# Designing a minibinder for a bacterial DUF4411 protein

A tryptophan, with a broad ring for packing and an NH for hydrogen bonding, is the landmark of this site on a bacterial DUF4411 family protein. Our binder is a 68-residue miniprotein with three helices.

Target sequence: MNPTSNYLIDSDVLITAKNRYYAFSICPGFWKSVLDHHSRGHLHSIDRVRQELLKGRRDDDLVQWVGQSVPADFFLPSDGGEVIAAYEKVISWVNRHKQYREEAKAKFASDADGWVVAHGMATGKTVVTLEQSSPKSHTAIKLPDVCHAFSVPCDNTFAMLHRLGVQYHYSR

Starting binder: SRAARKREQLRIILVSALVDFAPAMFRYAYRELRRFYIEELGLSPRAARRAVREYAREARRLRRERAR

Co-folded model of the target and the binder:
């Protein structure tokens, strides 16, 4: 299996899929293909992303899918020594980075992004996000920019689907 | 355990913020760790403050070592 075919998806990928690109009522195939490629070893997320997703309403279809349809091992745990050591490096890098305002640093620490980067560093998986790079920003620490700083490969959802060879077909 | 993983995350953030002098991240981590001790572990507010101070002492030690 090629490392470029081994993906780690963030919360934004699933949230924008539910809300914009691949709503459950319009494209159930997207959600099936995520589980299928996970079963083939190509696709994971992390425990911190699961925690973020489950903050939604209990009757939300994404919340139900996470709780009812997704296997437990889809969400990698963040308790391994390599992942913890990588996370320490990411947080230290953020705290030392003079470009960013202090509030941006606190916001970064409050979400899962640092852990996503840490998992990418420890596992060699390609991080998948729809966040846009903003390397000169003082107020927002963007996931692609952090991945770049740590030489973690980073792609968007559409590049991932293309490389996985996923096709969705219309059916009446 | 989930509780142990949450405490470890907040400890890492708190210690790094003290070592690298990041006041906003420190305030975030302090509030969340204190809240965790009170709400998840049932400590009194006084005991929670003491527990967080223990992590701060470790961070000050690390900062002094780096300054040499």
């Amino acid at each position: 299996m090629n490392p470029t075919s081994n993906y780690l998806i963030d919360s934004d990928v699933l949230i924008t899929a539910k809300n914009r690109y691949y709503a459950f009522s319009i494209c159930p195939g997207f959600w099936k293909s995520v589980l299928d490629h996970h079963s083939r070893g190509h696709l994971h997320s992390i425990d911190r992303v699961r925690q973020e997703l489950l903050k939604g309403r209990r009757d939300d279809d994404l919340v139900q899918w996470v709780g009812q349809s997704v296997p437990a091992d889809f969400f990698l745990p963040s308790d391994g020594g390599e992942v913890i050591a990588a996370y320490e490096k990411v947080i230290s890098w953020v705290n030392r980075h003079k470009q960013y305002r202090e509030e941006a640093k606190a916001k970064f620490a409050s979400d899962a992004d640092g852990w996503v980067v840490a998992h990418g560093m420890a596992t060699g998986k390609t991080v998948v996000t729809l966040e846009q790079s903003s390397p000169k920003s003082h107020t927002a620490i963007k996931l692609p920019d952090v991945c770049h700083a740590f030489s973690v490969p980073c792609d968007n959802t559409f590049a991932m689907l293309h490389r996985l060879g996923v096709q969705y077909h219309y059916s009446r | 355990s989930r509780a142990a993983r949450k405490r470890e995350q907040l400890r890492i953030i708190l210690v790094s913020a003290l070592v690298d002098f990041a006041p906003a991240m420190f305030r975030y981590a302090y509030r969340e760790l204190r809240r965790f001790y009170i709400e998840e572990l049932g400590l009194s507010p006084r005991a929670a403050r003491r527990a967080v101070r223990e992590y701060a002492r470790e961070a000050r030690r690390l900062r002094r070592e780096r300054a040499r």

All structures and changes in binding here come from computation, and none has been checked by experiment.

That tryptophan is the target's W115. Binder Q9 rests against it and hydrogen-bonds to target R48. Further along helix 1, binder I12 lies on target Y87 and E88, while binder D20 reaches target S92, N95 and R96. Helix 2 covers target residues between E102 and S110.

Every mutation is in the binder. Each mutant is built from and compared with the reference, meaning the best design so far.

## The start of helix 1 and the face of helix 2

Once R7L is made in helix 1, the binder is predicted to grip the target more tightly than the starting design does. Neither side chain touches the target steadily, so the effect is presumably indirect. Binder R5 trades its proximity to the like-charged target R48 for a salt bridge with target D79, and binder Q9 gains a hydrogen bond to W115. R7L is carried forward.

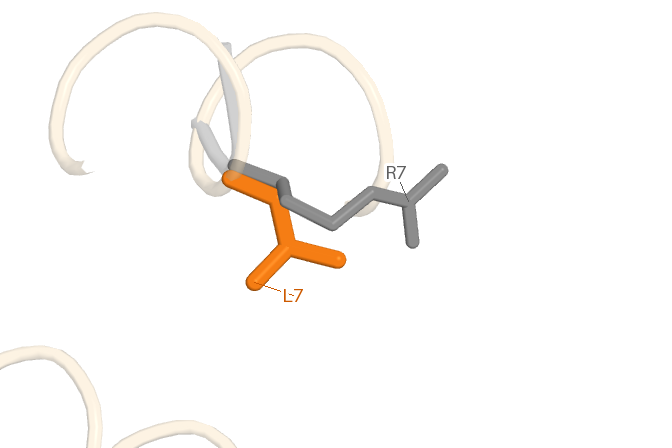
R7L, with no target residue near enough to draw; close-ups show old side chains in gray, new ones in orange and target residues in blue. These views use one predicted model apiece and draw its polar contacts as dashes; a bond that most other predictions lack is treated as absent in the text.

The Y28F mutant's modelled grip is much looser than before. This helix 2 ring still lies against target A109 and S110 without its hydroxyl. Elsewhere, binder Q9 loses its hydrogen bond to W115 and binder M25 leaves target I91, suggesting a shift in how the binder sits.

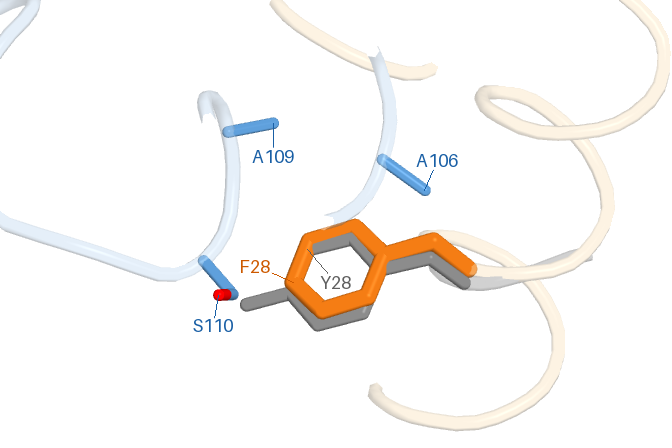
Y28F beside target A106, A109 and S110.

Next we examine A3L, near the start of helix 1. Predicted binding is greatly diminished by it. Neither residue makes steady contact, yet the Q9 bond to W115 and the M25 contact with I91 disappear again. Nothing at position 3 explains why.

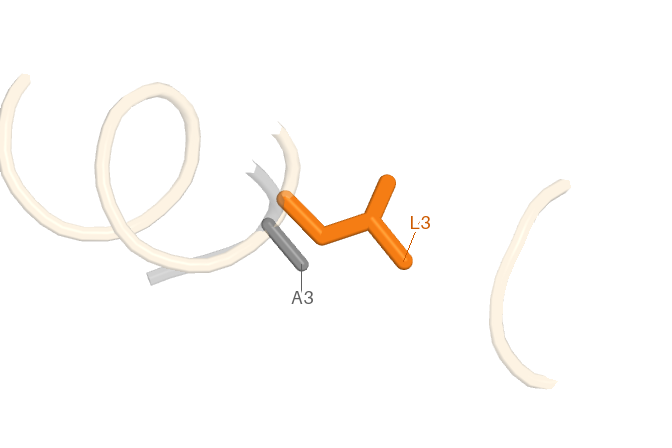
A3L, with no target residue in drawing range.

Here E8D, I13R, M25I and Y28R together lower computed binding sharply, and no reliable bound structure emerges. In the reference, binder E8 only grazes target I84, but I13 and Y28 cover target A109, and M25 touches target I91, N95, K105 and A109. Bringing arginines to this partly nonpolar patch is plausibly costly, although no single mutation can be blamed.

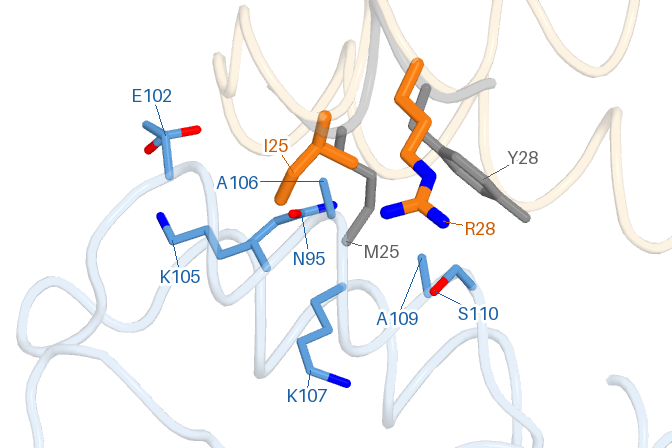
M25I and Y28R overlaid on the reference pose, near target N95, K105, A109 and S110.

My expectation from the modelling is that I13T, A24G and Y28F together weaken binding greatly. The mutant cannot be placed with confidence. Threonine offers less nonpolar surface to target A109, and glycine removes the methyl group that met target E102, but their separate effects are unknown.

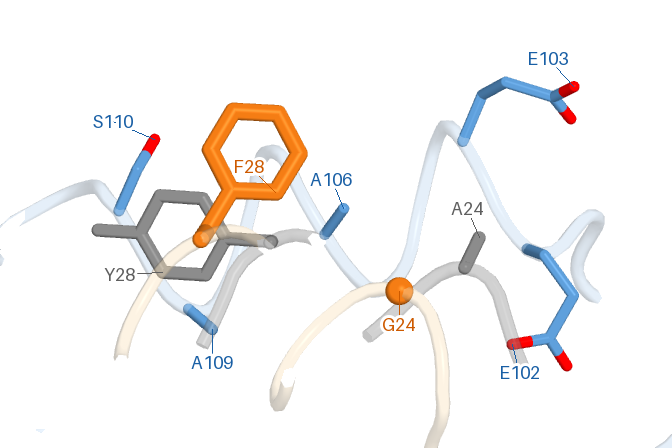
Y28F and A24G near target E102, A106, A109 and S110.

## Along helix 1 and across the turn

Once E8R, Q9Y and D20E are made, the binder is expected to hold the target more loosely than the reference does. Binder R8 now packs against target I84. Y9 lies against target R48 and W115 but lacks glutamine's hydrogen bonds to them. The longer E20 keeps the salt bridge to target R96 while losing the hydrogen bond to S92. The added packing apparently fails to repay the lost polar bonds.

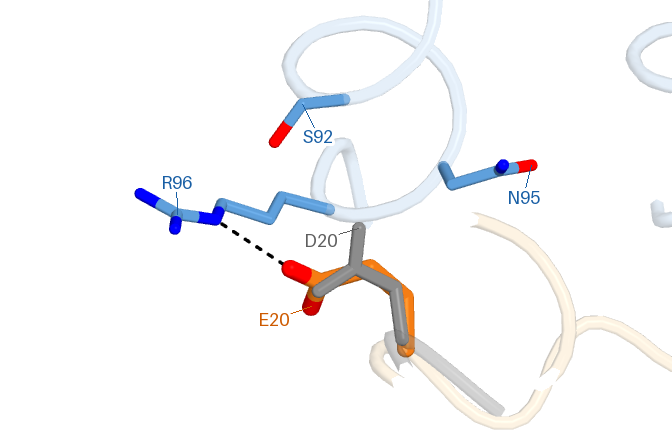
D20E beside target S92, N95 and R96.

The R5Y, A17V and D20Y mutant's predicted grip is far looser than before, with no dependable pose. Binder A17 only brushed target N95, whereas R5 paired with target D79 and D20 with target R96. Tyrosine can form neither salt bridge, which may account for the loss.

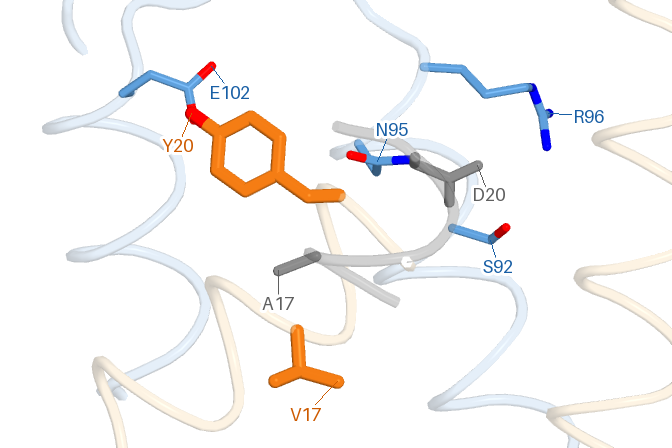
D20Y and A17V near target S92, N95, R96 and E102.

Now we examine Y28F with A51L, V52I and R66L in helix 3. Modelled binding is strongly diminished. Binder F28 stays on target A109 and S110, and positions 51 and 52 remain out of steady contact. Leucine 66 removes a positive charge near target R96, which ought to help. However, the Q9 bond to W115 and the M25 contact with I91 vanish, as with Y28F alone.

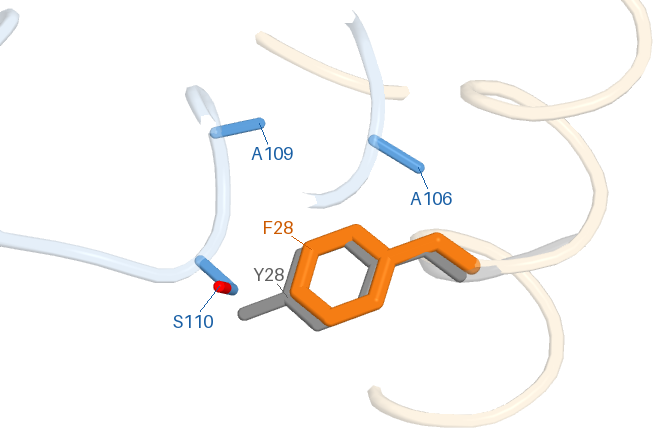
Y28F with target A106, A109 and S110.

Here S16E, A22S and Y28H lower predicted binding steeply and leave the pose uncertain. Binder S16 hydrogen-bonded to target N95, and A22, in the turn after helix 1, rested against the same residue. Glutamate may crowd that spot, while histidine offers target A109 a more polar ring.

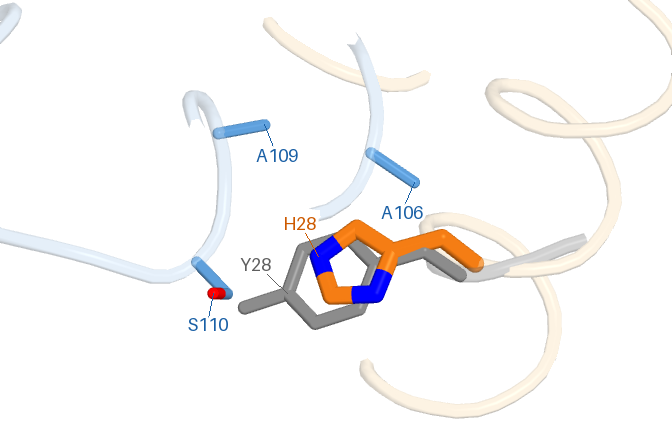
Y28H overlaid on the reference pose, near target A106, A109 and S110.

## Helix 2 opposite target E102 and A106

Going by the calculation, I expect A24G alone to weaken binding greatly. Alanine's packing on target E102 gives way to a backbone hydrogen bond. Meanwhile, binder R5 loses its salt bridge to target D79 and binder Q9 its bond to W115, perhaps because the whole binder shifts.

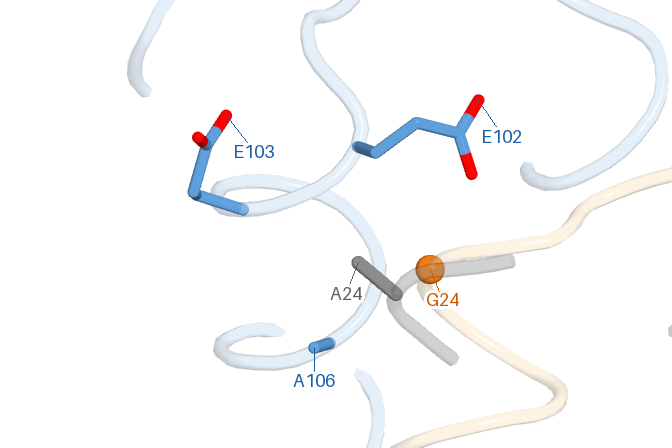
A24G near target E102, E103 and A106.

Once A24G, Y28F and the helix 3 mutation V52I are combined, the binder is predicted to grip more tightly than the reference does. Binder G24 only skims target E102, P23 leaves it, and F28 moves from target A109 and S110 onto A106. Binder R5 gives up target D79 to lie along target R48, despite their like charges, and hydrogen-bond to target Q51. Binder Q9 releases target R48 but keeps W115.

Binder I52 has no steady target contact. Since A24G and Y28F each fared badly alone, the combination seems to allow a different seating. All three mutations enter the reference.

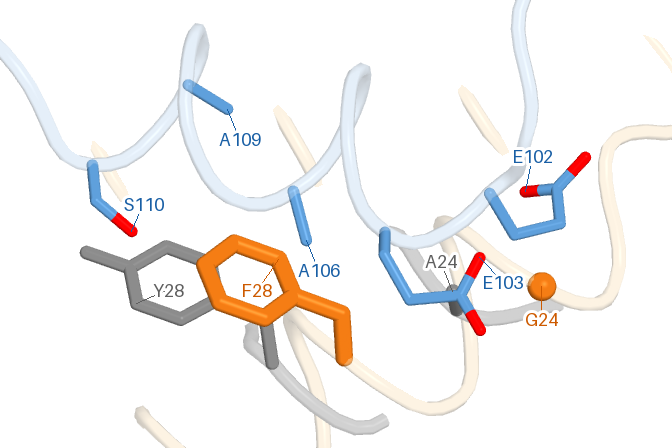
Y28F and A24G near target E102, A106, A109 and S110.

## Contacts with target R48, N95 and their neighbors

The R5N, M25L, F28I and R66W mutant's computed grip is much looser than before, and its placement is unreliable. Asparagine probably lacks the reach of binder R5 across target D47, R48 and Q51. The same mutant also reshapes the side chains on target K105 and A106 and replaces the charge near R96, so the cause stays open.

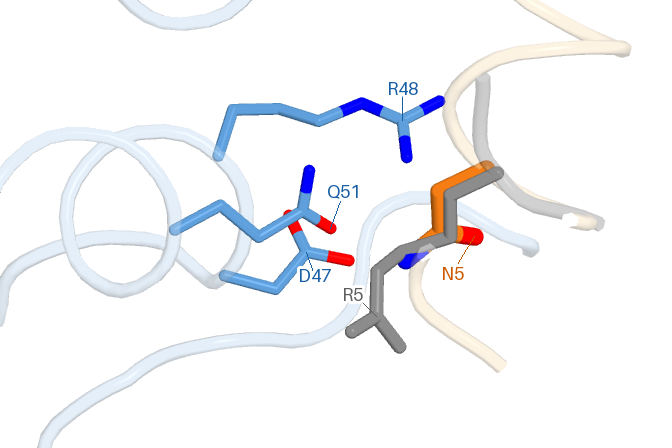
R5N overlaid on the reference pose, near target D47, R48 and Q51.

We turn to E8D, D20N and F28N. Predicted binding is severely diminished, with no convincing pose. Binder E8 made only glancing contact with target I84, but D20 hydrogen-bonded to target S92 and N95 and paired with R96. Asparagine has aspartate's shape without its charge, so it cannot keep that salt bridge. At position 28, it also removes the ring covering target A106.

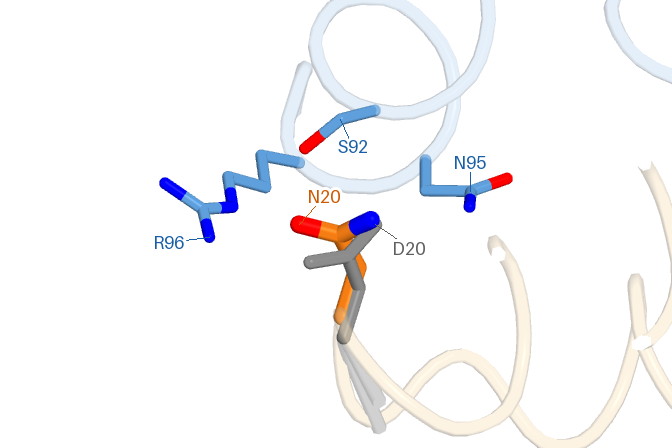
D20N overlaid on the reference pose, near target S92, N95 and R96.

Here S16T, F21G, Y30R and E54R raise predicted binding. Binder S16 had a backbone hydrogen bond with target N95; T16 instead packs against target I91 and S92, a role that suits its extra methyl group. Positions 21 in the turn, 30 in helix 2 and 54 in helix 3 have no steady target contact before or after. Threonine offers the most direct explanation, but is not tested alone. All four mutations are carried forward.

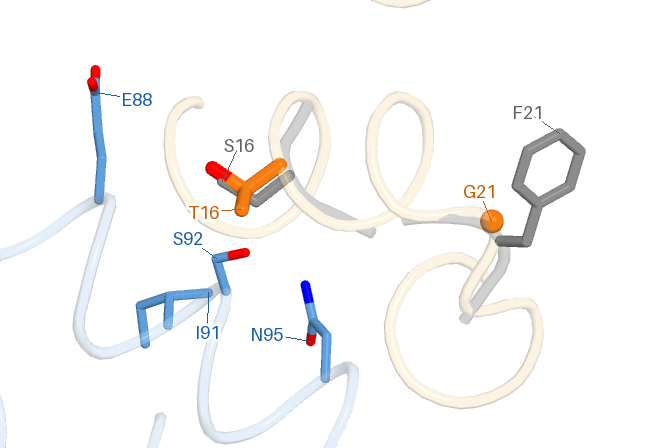
S16T and F21G with target E88, I91, S92 and N95.

My reading of the prediction is that A22P weakens binding greatly, leaving no trustworthy pose. Binder A22 sat against target N95. Proline restricts the backbone and removes its NH, so it may distort the turn that positions D20 and helix 2.

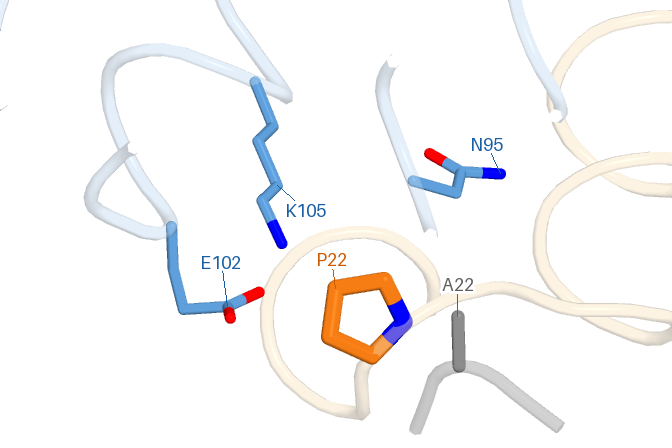
A22P near target N95, E102 and K105.

Once R2W, I12V, A17R and D20Q are made, the binder is expected to grip far more loosely than the reference does, and its pose is unresolved. Binder R2 and A17 only brushed target Q51 and N95, respectively. Likelier causes are valine's shorter reach toward target Y87, E88 and W115, and glutamine's lack of a charge for target R96.

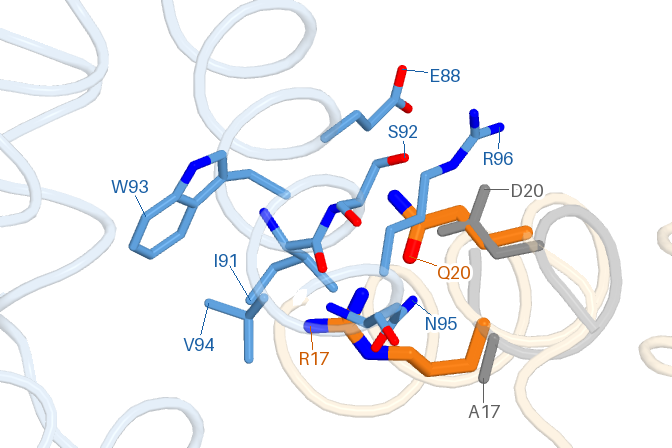
D20Q and A17R overlaid on the reference pose, near target I91, S92, N95 and R96.

## The start of helix 1 and the nonpolar contacts

Made on the current reference, the A3L mutant's predicted grip is about the same as before. Position 3 again has no steady target contact, and the reference stands. Compared with the earlier large loss, this suggests that a mutation's effect depends on the surrounding sequence.

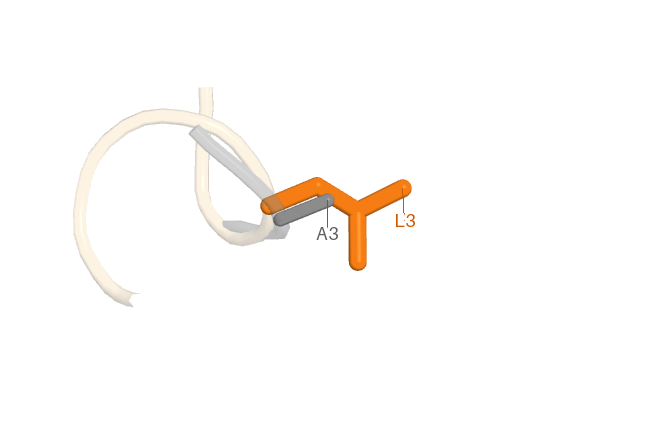
A3L, with no target residue close enough to show.

Consider R2H, I12S, M25F and F28W. Computed binding is greatly diminished, and no confident placement results. Binder R2 hardly met target Q51, but serine strips away the nonpolar bulk that I12 brought to target Y87, E88 and W115. The larger residues at 25 and 28 may also crowd target N95, K105 and A106.

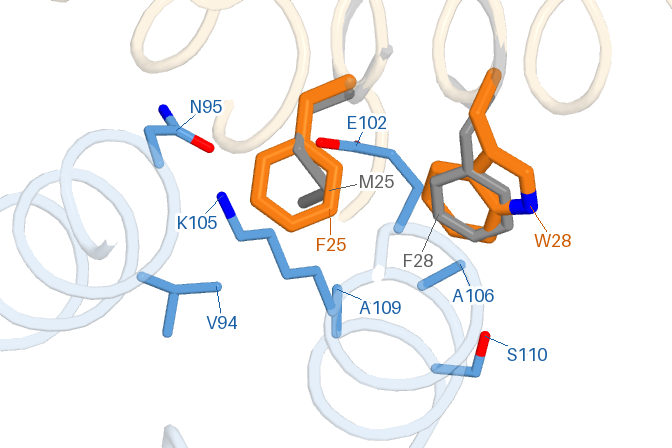
M25F and F28W overlaid on the reference pose, near target N95, K105 and A106.

## What the target asks of a binder

The best design carries R7L, S16T, F21G, A24G, Y28F, Y30R, V52I and E54R. It is predicted to bind far better than the starting design, and its interface is modelled with confidence.

Final binder: SRAARKLEQLRIILVTALVDGAPGMFRFARRELRRFYIEELGLSPRAARRAIRRYAREARRLRRERAR

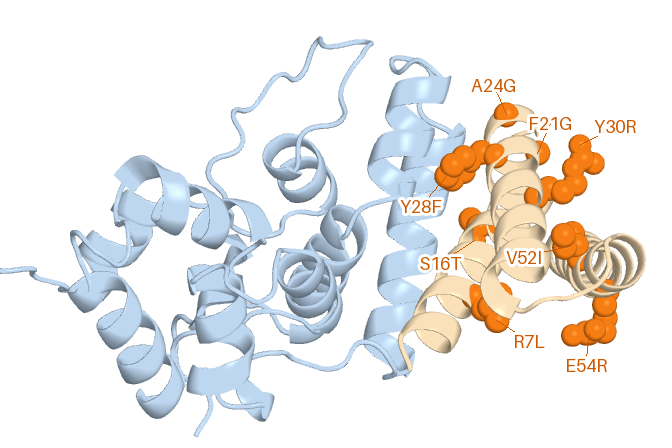
The final complex, with the target in pale blue, the binder in pale orange and side chains that differ from the start as orange spheres.

The predictions favor an interface carried mainly by helix 1. Near its start, binder R5 reaches target R48 and Q51, and binder E8 forms a salt bridge with target R48. Binder Q9 hydrogen-bonds to W115 and the backbone of target A109; mutants that lose the W115 bond consistently fare worse. In the middle, branched side chains suit the site: binder I12 on target Y87, E88 and W115, I13 on target I91 and A109, and T16 on target I91 and S92. At the far end, the short, acidic D20 engages target S92, N95 and R96.

Beyond that helix, the models favor alanine at binder position 22 against target N95, flexible methionine at 25 against target N95 and K105, and phenylalanine at 28 against target A106, the last only in company with G24 and I52.

They argue against proline at 22 and, less firmly because these mutations come in groups, against neutralizing or lengthening D20, shrinking I12, or placing charged or more polar residues at 13 and 28. Even positions with no target contact can alter the prediction, so each mutation needs judging in the sequence that will carry it.